Reading mutations in a minibinder against a uracil-DNA glycosylase-like target

The target is a uracil-DNA glycosylase-like domain-containing protein.
Target sequence: MKHHTFVCGSSKSKEQDAYYIYHNNRFWGTLRDAGITDEQIAPEDYRQLGKEYGIYLTEIVDPEEFRVAKDSDIEAHQVLSGLESLMDRIDAHNPNRIAFVGKNAATWYYRYINDREITHSQASGHKTDRRNIEGLKLDWNHKGLDHYLLSNTHRHWDRETWIEFWERCSDGVEKFRRNQPS
Starting binder, the first reference: MNMDSDEDEYKFFQAAAEILGKRYEKRFGIPYPIPEFKKLSTASLKRTVRTLKEIFEKNGLDPRR

Modelled complex:
């Protein structure tokens, strides 16, 4: 089954095969609260989200290449390699939408896709300045995707933004579950 | 990598231009004609990356390969 939604962080430098595992992380609860999942899924069971709901959790920087705790230690060639791999996965799954968890992931993606000459109408709004990447829906035109920015799950948890995003996914989740092979 | 750093943006586009240049040489058998200079601006590197991607696409080739 092809995933309709990608949720993409900047990196996964943790050694555990799980997502959003910290005790103060509310990621999994918001999925249940928004009605996406019937029960709260354990972080170690994240594959269920892809398999049963069509929501793929991933990252730009491949955890198999290095183990770093923070984005400031990541090198440009690692980011580039990860973005090329992400594009391959997008091509293979052809999702409807991608959501970036935090501004680092969104900034990296934007730099990769926005290497074209900027039109006069885009000059003030298409700087790679991190301050210009804001709001839930990102007005970016790439591969027919809808692009979203979600809050980081650690420092600036924004429950309302995450619930709104999950609500935008609900039709895709319903169609995915209805169309699953038995 | 600090996404607000001009140096980090420069490094990103320098890495992208270098790898696309290597892929160009592999595909076409000659080095990509980049003028010899020690410091390209970020804008020049972005134009180089864009040009290389367009060359690959025009020839039906995947710039990621």
């Amino acid at each position: 089954m092809k995933h309709h939604t990608f949720v993409c962080g900047s990196s996964k430098s943790k050694e555990q095969d799980a997502y959003y595992i910290y005790h103060n992380n509310r990621f999994w609860g918001t999925l249940r609260d928004a009605g996406i999942t019937d029960e709260q899924i354990a972080p170690e069971d994240y594959r269920q989200l892809g398999k049963e709901y069509g929501i793929y959790l991933t990252e730009i920087v491949d955890p198999e290449e290095f183990r770093v705790a923070k984005d400031s230690d990541i090198e440009a060639h690692q980011v580039l390699s990860g973005l090329e791999s992400l594009m391959d996965r997008i091509d293979a799954h052809n999702p409807n939408r991608i959501a970036f968890v935090g501004k680092n992931a969104a900034t990296w993606y934007y730099r990769y896709i926005n290497d074209r000459e900027i039109t006069h109408s885009q000059a003030s709004g298409h700087k790679t300045d991190r301050r210009n990447i804001e709001g839930l829906k990102l007005d970016w035109n790439h591969k027919g995707l809808d692009h979203y920015l979600l809050s980081n799950t650690h420092r600036h948890w924004d429950r309302e933004t995450w619930i709104e995003f999950w609500e935008r996914c609900s039709d895709g989740v319903e169609k995915f579950r209805r169309n699953q092979p038995s | 990598m600090n996404m607000d750093s001009d140096e980090d943006e420069y490094k990103f586009f320098q890495a992208a231009a270098e790898i696309l240049g290597k892929r160009y040489e592999k595909r076409f058998g000659i080095p990509y004609p980049i003028p010899e200079f020690k410091k390209l601006s970020t804008a020049s590197l972005k134009r180089t990356v864009r040009t290389l991607k367009e060359i690959f696409e025009k020839n039906g080739l995947d710039p990621r390969r």
Every structure and every binding effect described here was computed; none was measured in a laboratory.

1. Q: What happens when E57V, in helix 2 of the binder, is combined with R64D in the loop near its C-terminus?
A: The pair is predicted to be severely damaging, and the starting design stays the reference. In that design, the binder's Glu57 forms a salt bridge with the target's Arg116. The binder's Arg64 packs on Glu84 and Met87 and pairs with Asp88 and Asp91, although the target's Lys143 is a like charge nearby. The variant has no reliably modelled pose, so its new contacts can't be read. Valine can't pair with Arg116, and an aspartate at 64 would face acidic residues, so charge is a likely reason, but the two mutations can't be separated.

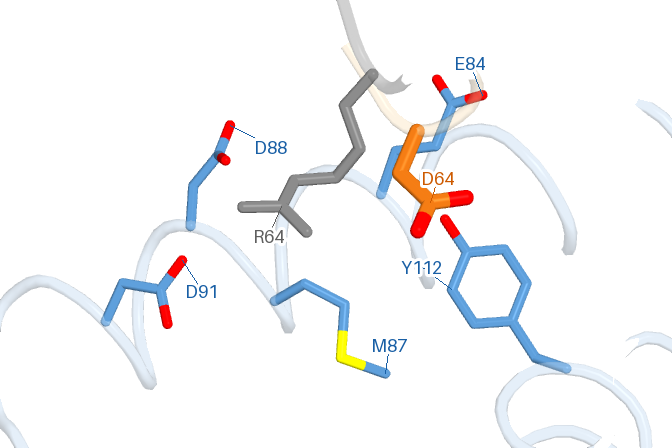
Close-up of R64D, with the old side chain in gray, the new one in orange, and the target's Glu84, Met87, Asp88, Asp91 and Tyr112 in blue. Here and below, any dashes link polar atoms that lie close in one sampled model; the discussion ignores those that don't recur across predictions.

2. Q: Met1 lies in the binder's N-terminal loop. Does M1L, which swaps one apolar side chain for another, change much?
A: Yes: it is predicted to be strongly damaging, and the reference is unchanged. Met1 packs on the target's Ala76, while its backbone hydrogen-bonds with the backbone of Asp71, Ser72 and Ile74. With leucine, the model no longer places the binder with confidence. Both side chains are apolar, and these contacts alone don't explain so large a loss.

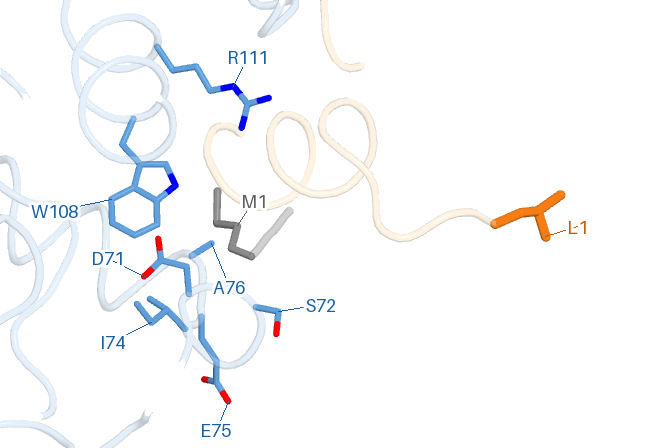
Close-up of M1L, laid onto the earlier design's pose, with the target's Asp71, Ser72, Ile74, Glu75, Ala76, Trp108 and Arg111.

3. Q: In helix 1, what do A16Y and K22R do together, one adding a large aromatic ring and the other keeping a positive charge?
A: This variant is predicted to be advantageous and becomes the new reference, carrying both mutations forward. Ala16 packs on the target's Leu80; Tyr16 keeps that contact and adds Tyr112. Residue 22 has no steady target contact before or after, and Val49 of the binder loses its packing on Asp115. The larger aromatic surface of Tyr16 is the likelier source of the gain, though neither mutation is tested alone.

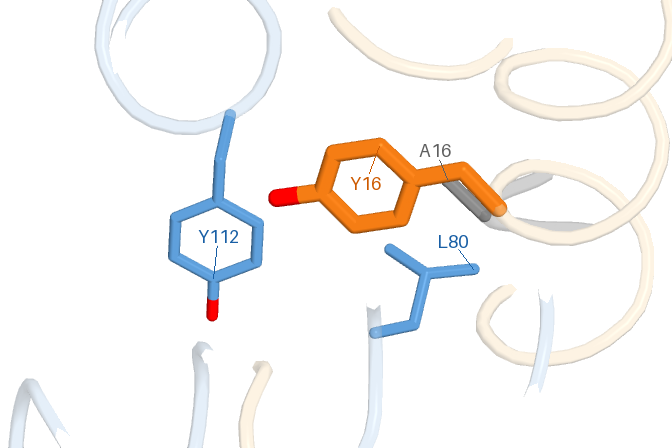
Close-up of A16Y, with the target's Leu80 and Tyr112.

4. Q: Phe12 is also in helix 1. Can a smaller, non-aromatic side chain replace it, as in F12I?
A: The replacement is predicted to be highly damaging, so the reference keeps Phe12. That phenylalanine packs on five target residues: Val79, Leu80, Leu83, Arg111 and Tyr112. No trustworthy pose emerges for the isoleucine variant. Isoleucine is apolar too, but it is smaller and lacks the ring, so it probably fills this largely apolar site less well.

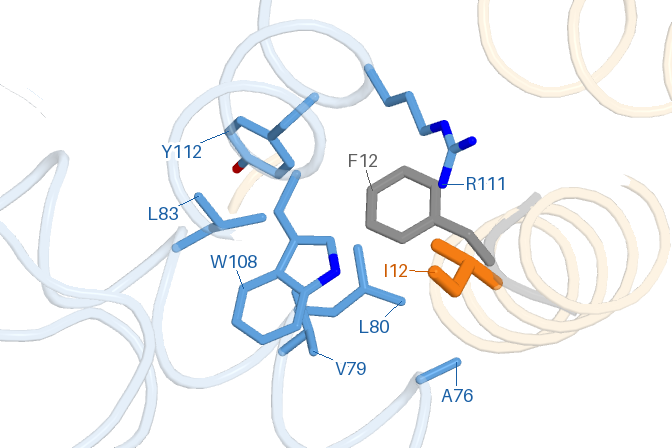
Close-up of F12I, laid onto the earlier design's pose, with the target's Ala76, Val79, Leu80, Leu83, Trp108, Arg111 and Tyr112.

5. Q: R50V removes a long, charged side chain from helix 2. What does that cost?
A: Almost nothing, by prediction: the mutation is tolerated, with no clear gain, and the reference keeps Arg50. The arginine packs on the target's Asp115 and Arg116. Valine still packs on Asp115 and reaches His120 in place of Arg116, while the binder's Arg47 also gains packing on His120. These replacement contacts may offset what is lost.

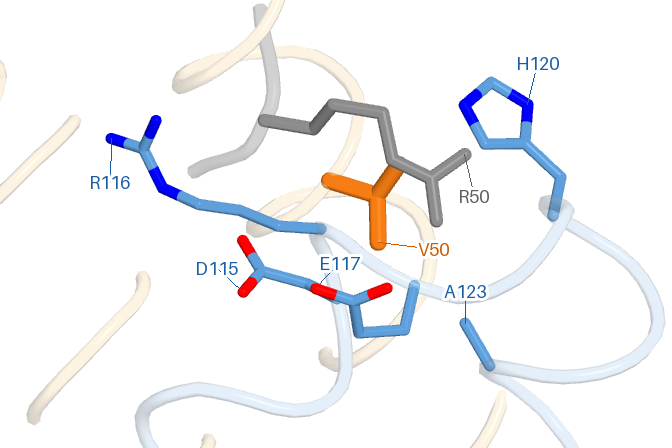
Close-up of R50V, with the target's Asp115, Arg116, Glu117, His120 and Ala123.

6. Q: What if M3F puts a bulky ring in the N-terminal loop while K53R exchanges one positive charge for another in helix 2?
A: Together they are predicted to be profoundly damaging, and neither is carried forward. Met3 packs on the target's Asn104 and Thr107, and its backbone hydrogen-bonds to Arg111. Lys53 forms a salt bridge with Asp115, and its side chain hydrogen-bonds to the backbone of Tyr112. The variant's pose is too uncertain to show what replaces these contacts. Phenylalanine's bulk may be hard to fit at position 3, but this pair can't show which mutation is at fault.

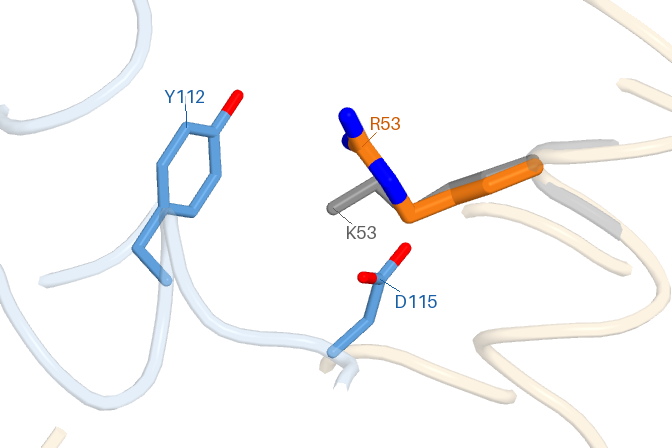
Close-up of K53R, laid onto the earlier design's pose, with the target's Tyr112 and Asp115.

7. Q: The same loop position can instead take a compact, apolar residue. How does M3P fare?
A: It is predicted to be advantageous, and the reference now carries Pro3. The proline keeps the packing on the target's Asn104 and Thr107 and the backbone hydrogen bond to Arg111, and it adds packing on Trp108. Elsewhere in the binder, Met1 now packs on Glu75, Lys46 packs on Ile118, and the side chain of Arg50 hydrogen-bonds to the backbone of Arg116. A compact apolar residue beside the aromatic Trp108 is a plausible reason for the gain.

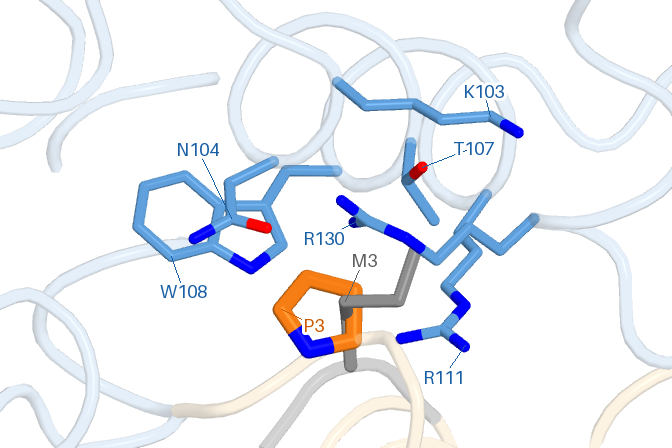
Close-up of M3P, with the target's Lys103, Asn104, Thr107, Trp108, Arg111 and Arg130.

8. Q: Ala15 is a small residue in helix 1. Is there room for the larger, polar side chain of A15N?
A: The prediction is strongly damaging, and the reference keeps Ala15. The alanine makes only marginal contact with the target's Ala76 and Leu80, which might suggest a forgiving position. Yet the asparagine variant has no dependable pose. Putting a bigger, polar group against two apolar residues is probably unfavorable here.

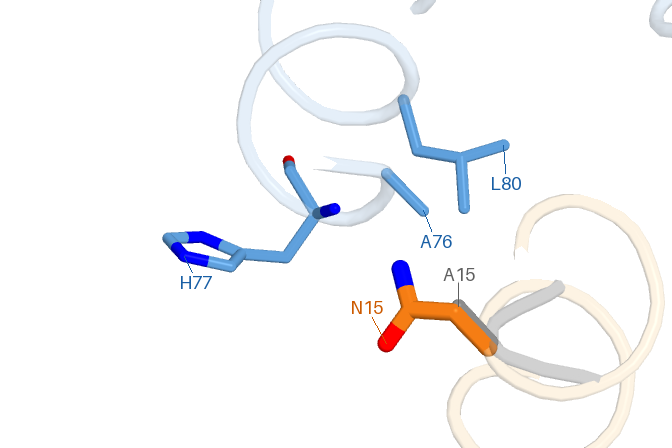
Close-up of A15N, laid onto the earlier design's pose, with the target's Ala76, His77 and Leu80.

9. Q: D4E lengthens an acidic side chain in the N-terminal loop, and K11H alters a basic one in helix 1. Do such conservative changes pass unnoticed?
A: Not quite: the pair is predicted to be damaging, and the reference stands. Glutamate at position 4 keeps both the packing and the salt bridge that Asp4 makes with the target's Arg130. Residue 11 lightly touches Ala76 before and after. The visible loss is elsewhere, where the binder's Arg50 gives up its packing on Arg116 and its hydrogen bond to that residue's backbone. The contacts don't show how either mutation would cause this.

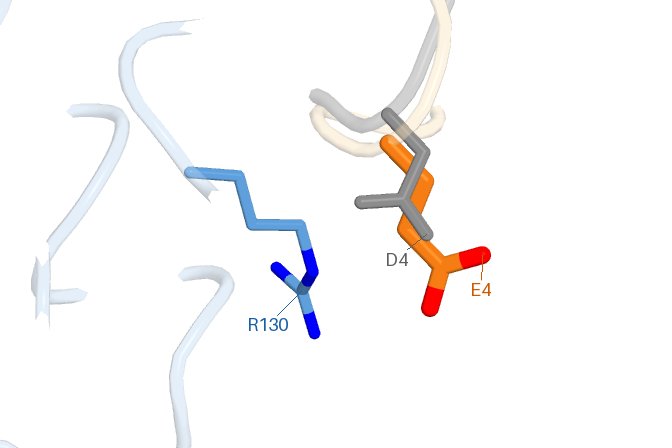
Close-up of D4E, with the target's Arg130.

10. Q: In helix 2, R50M and K53M replace two positive charges with apolar side chains. What follows?
A: This variant is predicted to be damaging, so both basic residues stay. Arg50 packs on the target's Asp115, Arg116 and Glu117, and its side chain hydrogen-bonds to the backbone of Asp115 and Arg116. Met50 keeps only the packing on Asp115 and Arg116. Lys53 hydrogen-bonds to the backbone of Tyr112, whereas Met53 has no steady contact. The whole pose also shifts: the binder's Arg64 loses Glu84, Met87 and its salt bridge with Asp88, and gains packing on Tyr112 and a hydrogen bond to the backbone of Ile113. Methionine can't replace the lost charge and polar bonding, which probably contributes, but the share of each mutation is unknown.

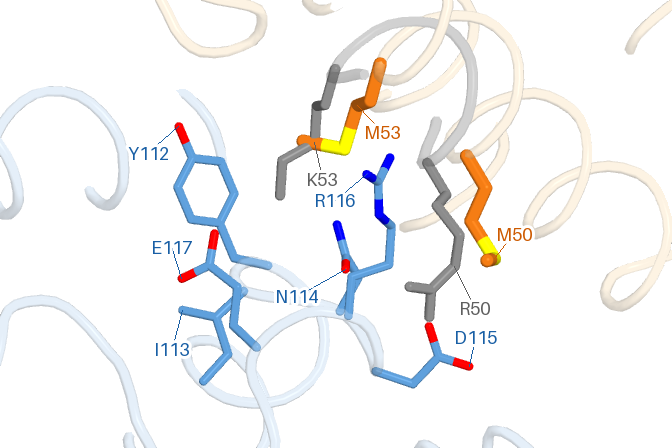
Close-up of R50M and K53M, with the target's Tyr112, Ile113, Asn114, Asp115, Arg116 and Glu117.

11. Q: I19V trims a little apolar bulk from helix 1. Does it matter?
A: Hardly: the mutation is predicted to be tolerated, and the reference keeps Ile19. Either residue packs on the target's Leu80. Farther away, the binder's Lys46 loses Ile118, and Arg50 loses its packing on Asp115 and its hydrogen bond to that backbone. The preserved apolar contact may explain why a slightly smaller side chain is acceptable.

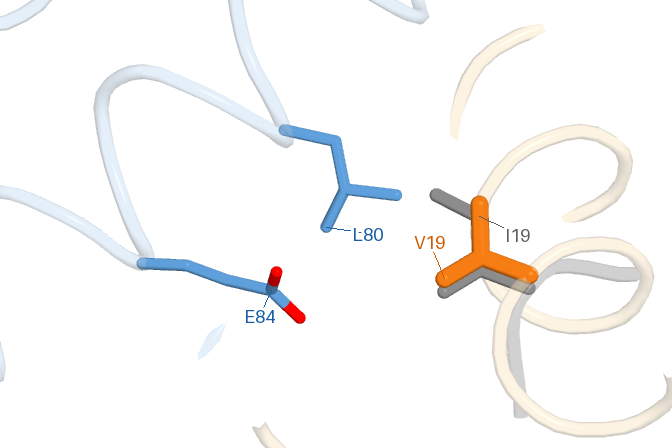
Close-up of I19V, with the target's Leu80 and Glu84.

12. Q: Near the start of helix 1, what does D6P do by replacing an acidic side chain with an apolar ring?
A: It is predicted to be advantageous, and Pro6 joins the reference. Asp6 only grazes the target's Thr128, while Pro6 packs on His126. Nearby in the binder, Glu9 gains a salt bridge with Arg111 and Phe12 gains packing on Trp108. Against that, Met1 loses backbone hydrogen bonds with Asp71 and Ile74, and Ile19 loses Leu80. The new contacts may outweigh the lost ones, but they don't settle which matters most.

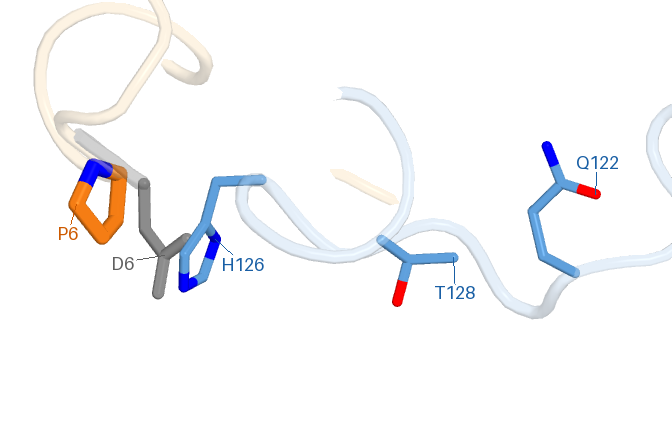
Close-up of D6P, with the target's Gln122, His126 and Thr128.

13. Q: D8E keeps the charge in helix 1 but makes the side chain longer. Is the charge enough?
A: Apparently not, since the variant is predicted to be damaging and the reference retains Asp8. The aspartate lightly touches the target's Trp108; the glutamate lightly touches Arg111 instead. Arg50 of the binder regains packing on Arg116, but Met1 loses Glu75, Glu9 loses its salt bridge with Arg111, and Phe12 loses Trp108. The extra length may disturb these neighbors, as the charge itself is unchanged.

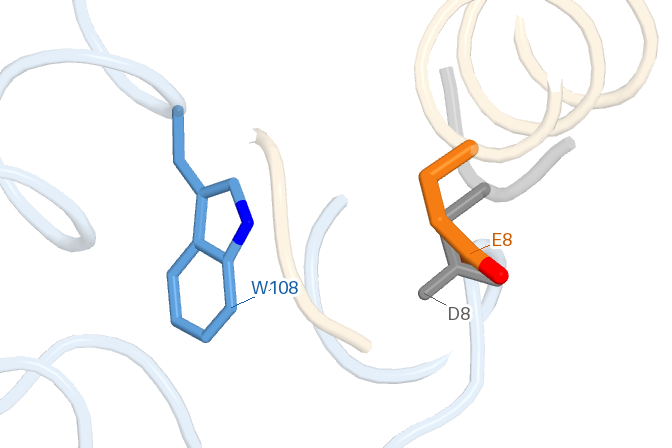
Close-up of D8E, with the target's Trp108.

14. Q: One position along, E9I removes an acidic group altogether. How much is lost?
A: Little, it seems: the change is predicted to be tolerated, without displacing the reference. Glu9 packs on and forms a salt bridge with the target's Arg111, and its side chain hydrogen-bonds to the backbone of His126, but it also sits near the like-charged Asp129. Ile9 keeps only the packing on Arg111, while the binder's Ala15 gains packing on His77. Relief from the acidic neighbor may help balance the lost polar contacts.

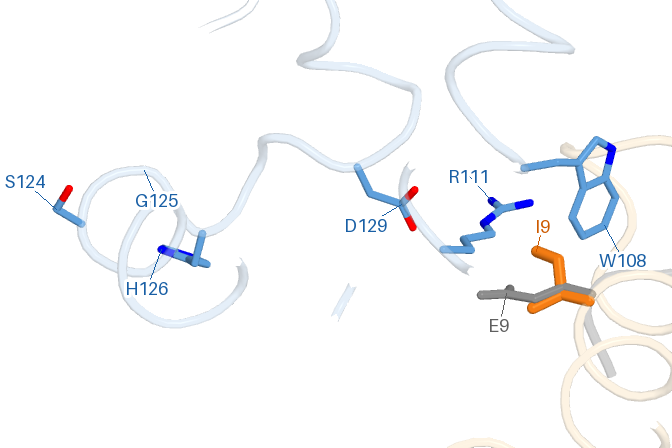
Close-up of E9I, with the target's Trp108, Arg111, Ser124, Gly125, His126 and Asp129.

15. Q: What is the combined effect of M1T, a smaller and more polar N-terminal side chain, and R64K, which keeps the positive charge in the other loop?
A: The combination is predicted to be severely damaging, and the reference retains Met1 and Arg64. Met1 now packs on the target's Ile74, Glu75, Ala76, Val79 and Trp108. Arg64 packs on Glu84 and Met87 and forms salt bridges with Asp88 and Asp91, close to Lys143. The model finds no convincing pose for the variant. Threonine offers less apolar surface than methionine, a plausible cause, but the contribution of R64K remains unresolved.

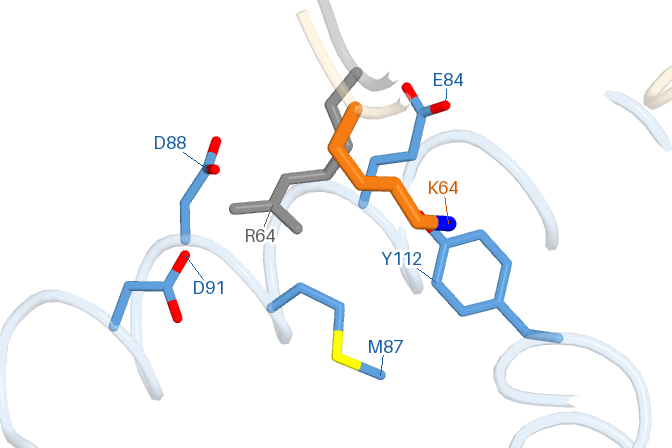
Close-up of R64K, laid onto the earlier design's pose, with the target's Glu84, Met87, Asp88, Asp91 and Tyr112.

16. Q: Position 6 now holds proline. What if P6N puts a polar, uncharged side chain there?
A: That is predicted to be very damaging, so Pro6 remains. Asn6 has no steady target contact, and the packing on His126 disappears. The binder's Glu9 loses its salt bridge with Arg111, Phe12 loses Trp108, and Met1 loses Val79. Met1 does regain a backbone hydrogen bond with Ile74, and Ile19 packs on Leu80 again. The weaker contacts around Pro6 fit a decline, but don't fully explain its size.

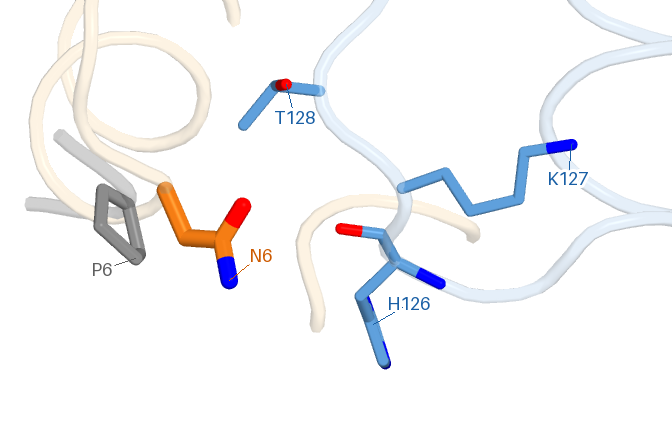
Close-up of P6N, with the target's His126, Lys127 and Thr128.

17. Q: P6D restores the original acidic residue at position 6. What happens when it is paired with K53R in helix 2?
A: The pair is predicted to be tolerated, about level with the reference, which is kept. Asp6 lacks a steady target contact, so the packing on His126 is gone. Arg53 only brushes Tyr112 and Ile113, without the hydrogen bond that Lys53's side chain makes to the backbone of Tyr112. These losses would suggest a decline, so the contacts don't explain the result. One mutation may offset the other, but that is untested.

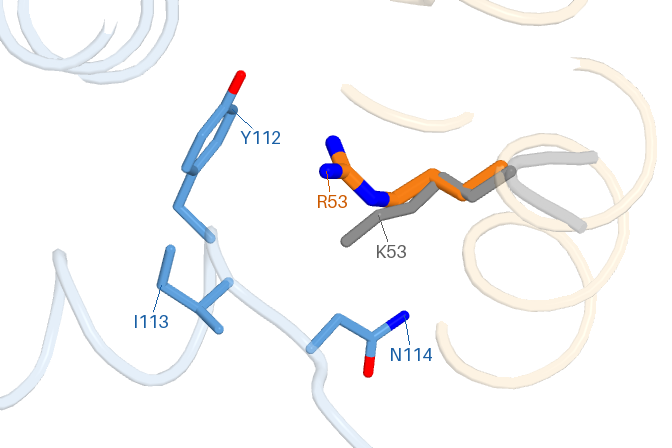
Close-up of K53R, with the target's Tyr112, Ile113 and Asn114.

The best design overall is therefore the reference from the D6P variant. It carries M3P, D6P, A16Y and K22R, and is predicted to be far better than the starting design.
Final binder: MNPDSPEDEYKFFQAYAEILGRRYEKRFGIPYPIPEFKKLSTASLKRTVRTLKEIFEKNGLDPRR

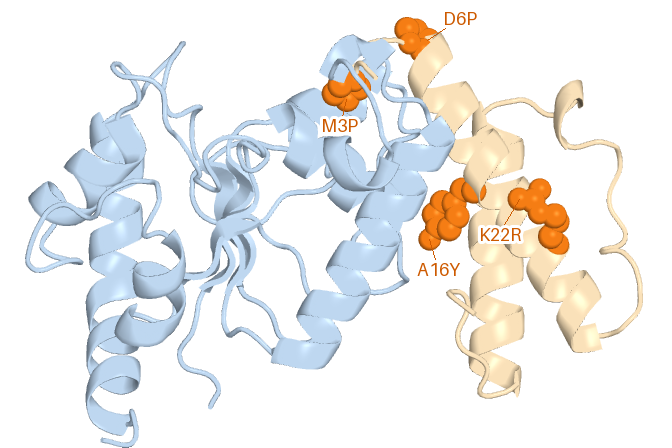
The whole final complex, with the target in pale blue, the binder in pale orange, and the side chains that differ from the start as orange spheres.

What this target wants from a binder

The predictions favor an apolar core built from the binder's N-terminal loop and helix 1. Met1 covers the target's Ile74, Ala76, Val79 and Trp108, and even leucine is predicted to fail there. Phe12 should stay large and aromatic against Val79, Leu80, Leu83, Trp108 and Tyr112. Tyrosine at 16 appears to extend this surface, though it arrived with K22R. Position 19 accepts isoleucine or valine, while position 15 should stay small and apolar.

At position 3, compact proline is favored beside Trp108; phenylalanine is doubtful, having been tried only with K53R. Proline also suits position 6, where asparagine is best avoided; aspartate held up there only alongside K53R. Asp8 is preferred over glutamate, whereas position 9 accepts either glutamate or isoleucine.

Charge should complement the target around this core. Its acidic Glu84, Asp88 and Asp91 call for basic side chains, supplied by Arg23, Arg64 and Arg65 of the binder; an acid at 64 looks unwise, though it was tested only in a pair. The target's Arg116 suits Glu54 and Glu57, and its Arg130 suits Asp4. In helix 2, position 50 tolerates valine, but replacing Arg50 and Lys53 together with methionine is predicted to hurt. Lysine at 53 remains the safer choice, since arginine's effect was never isolated.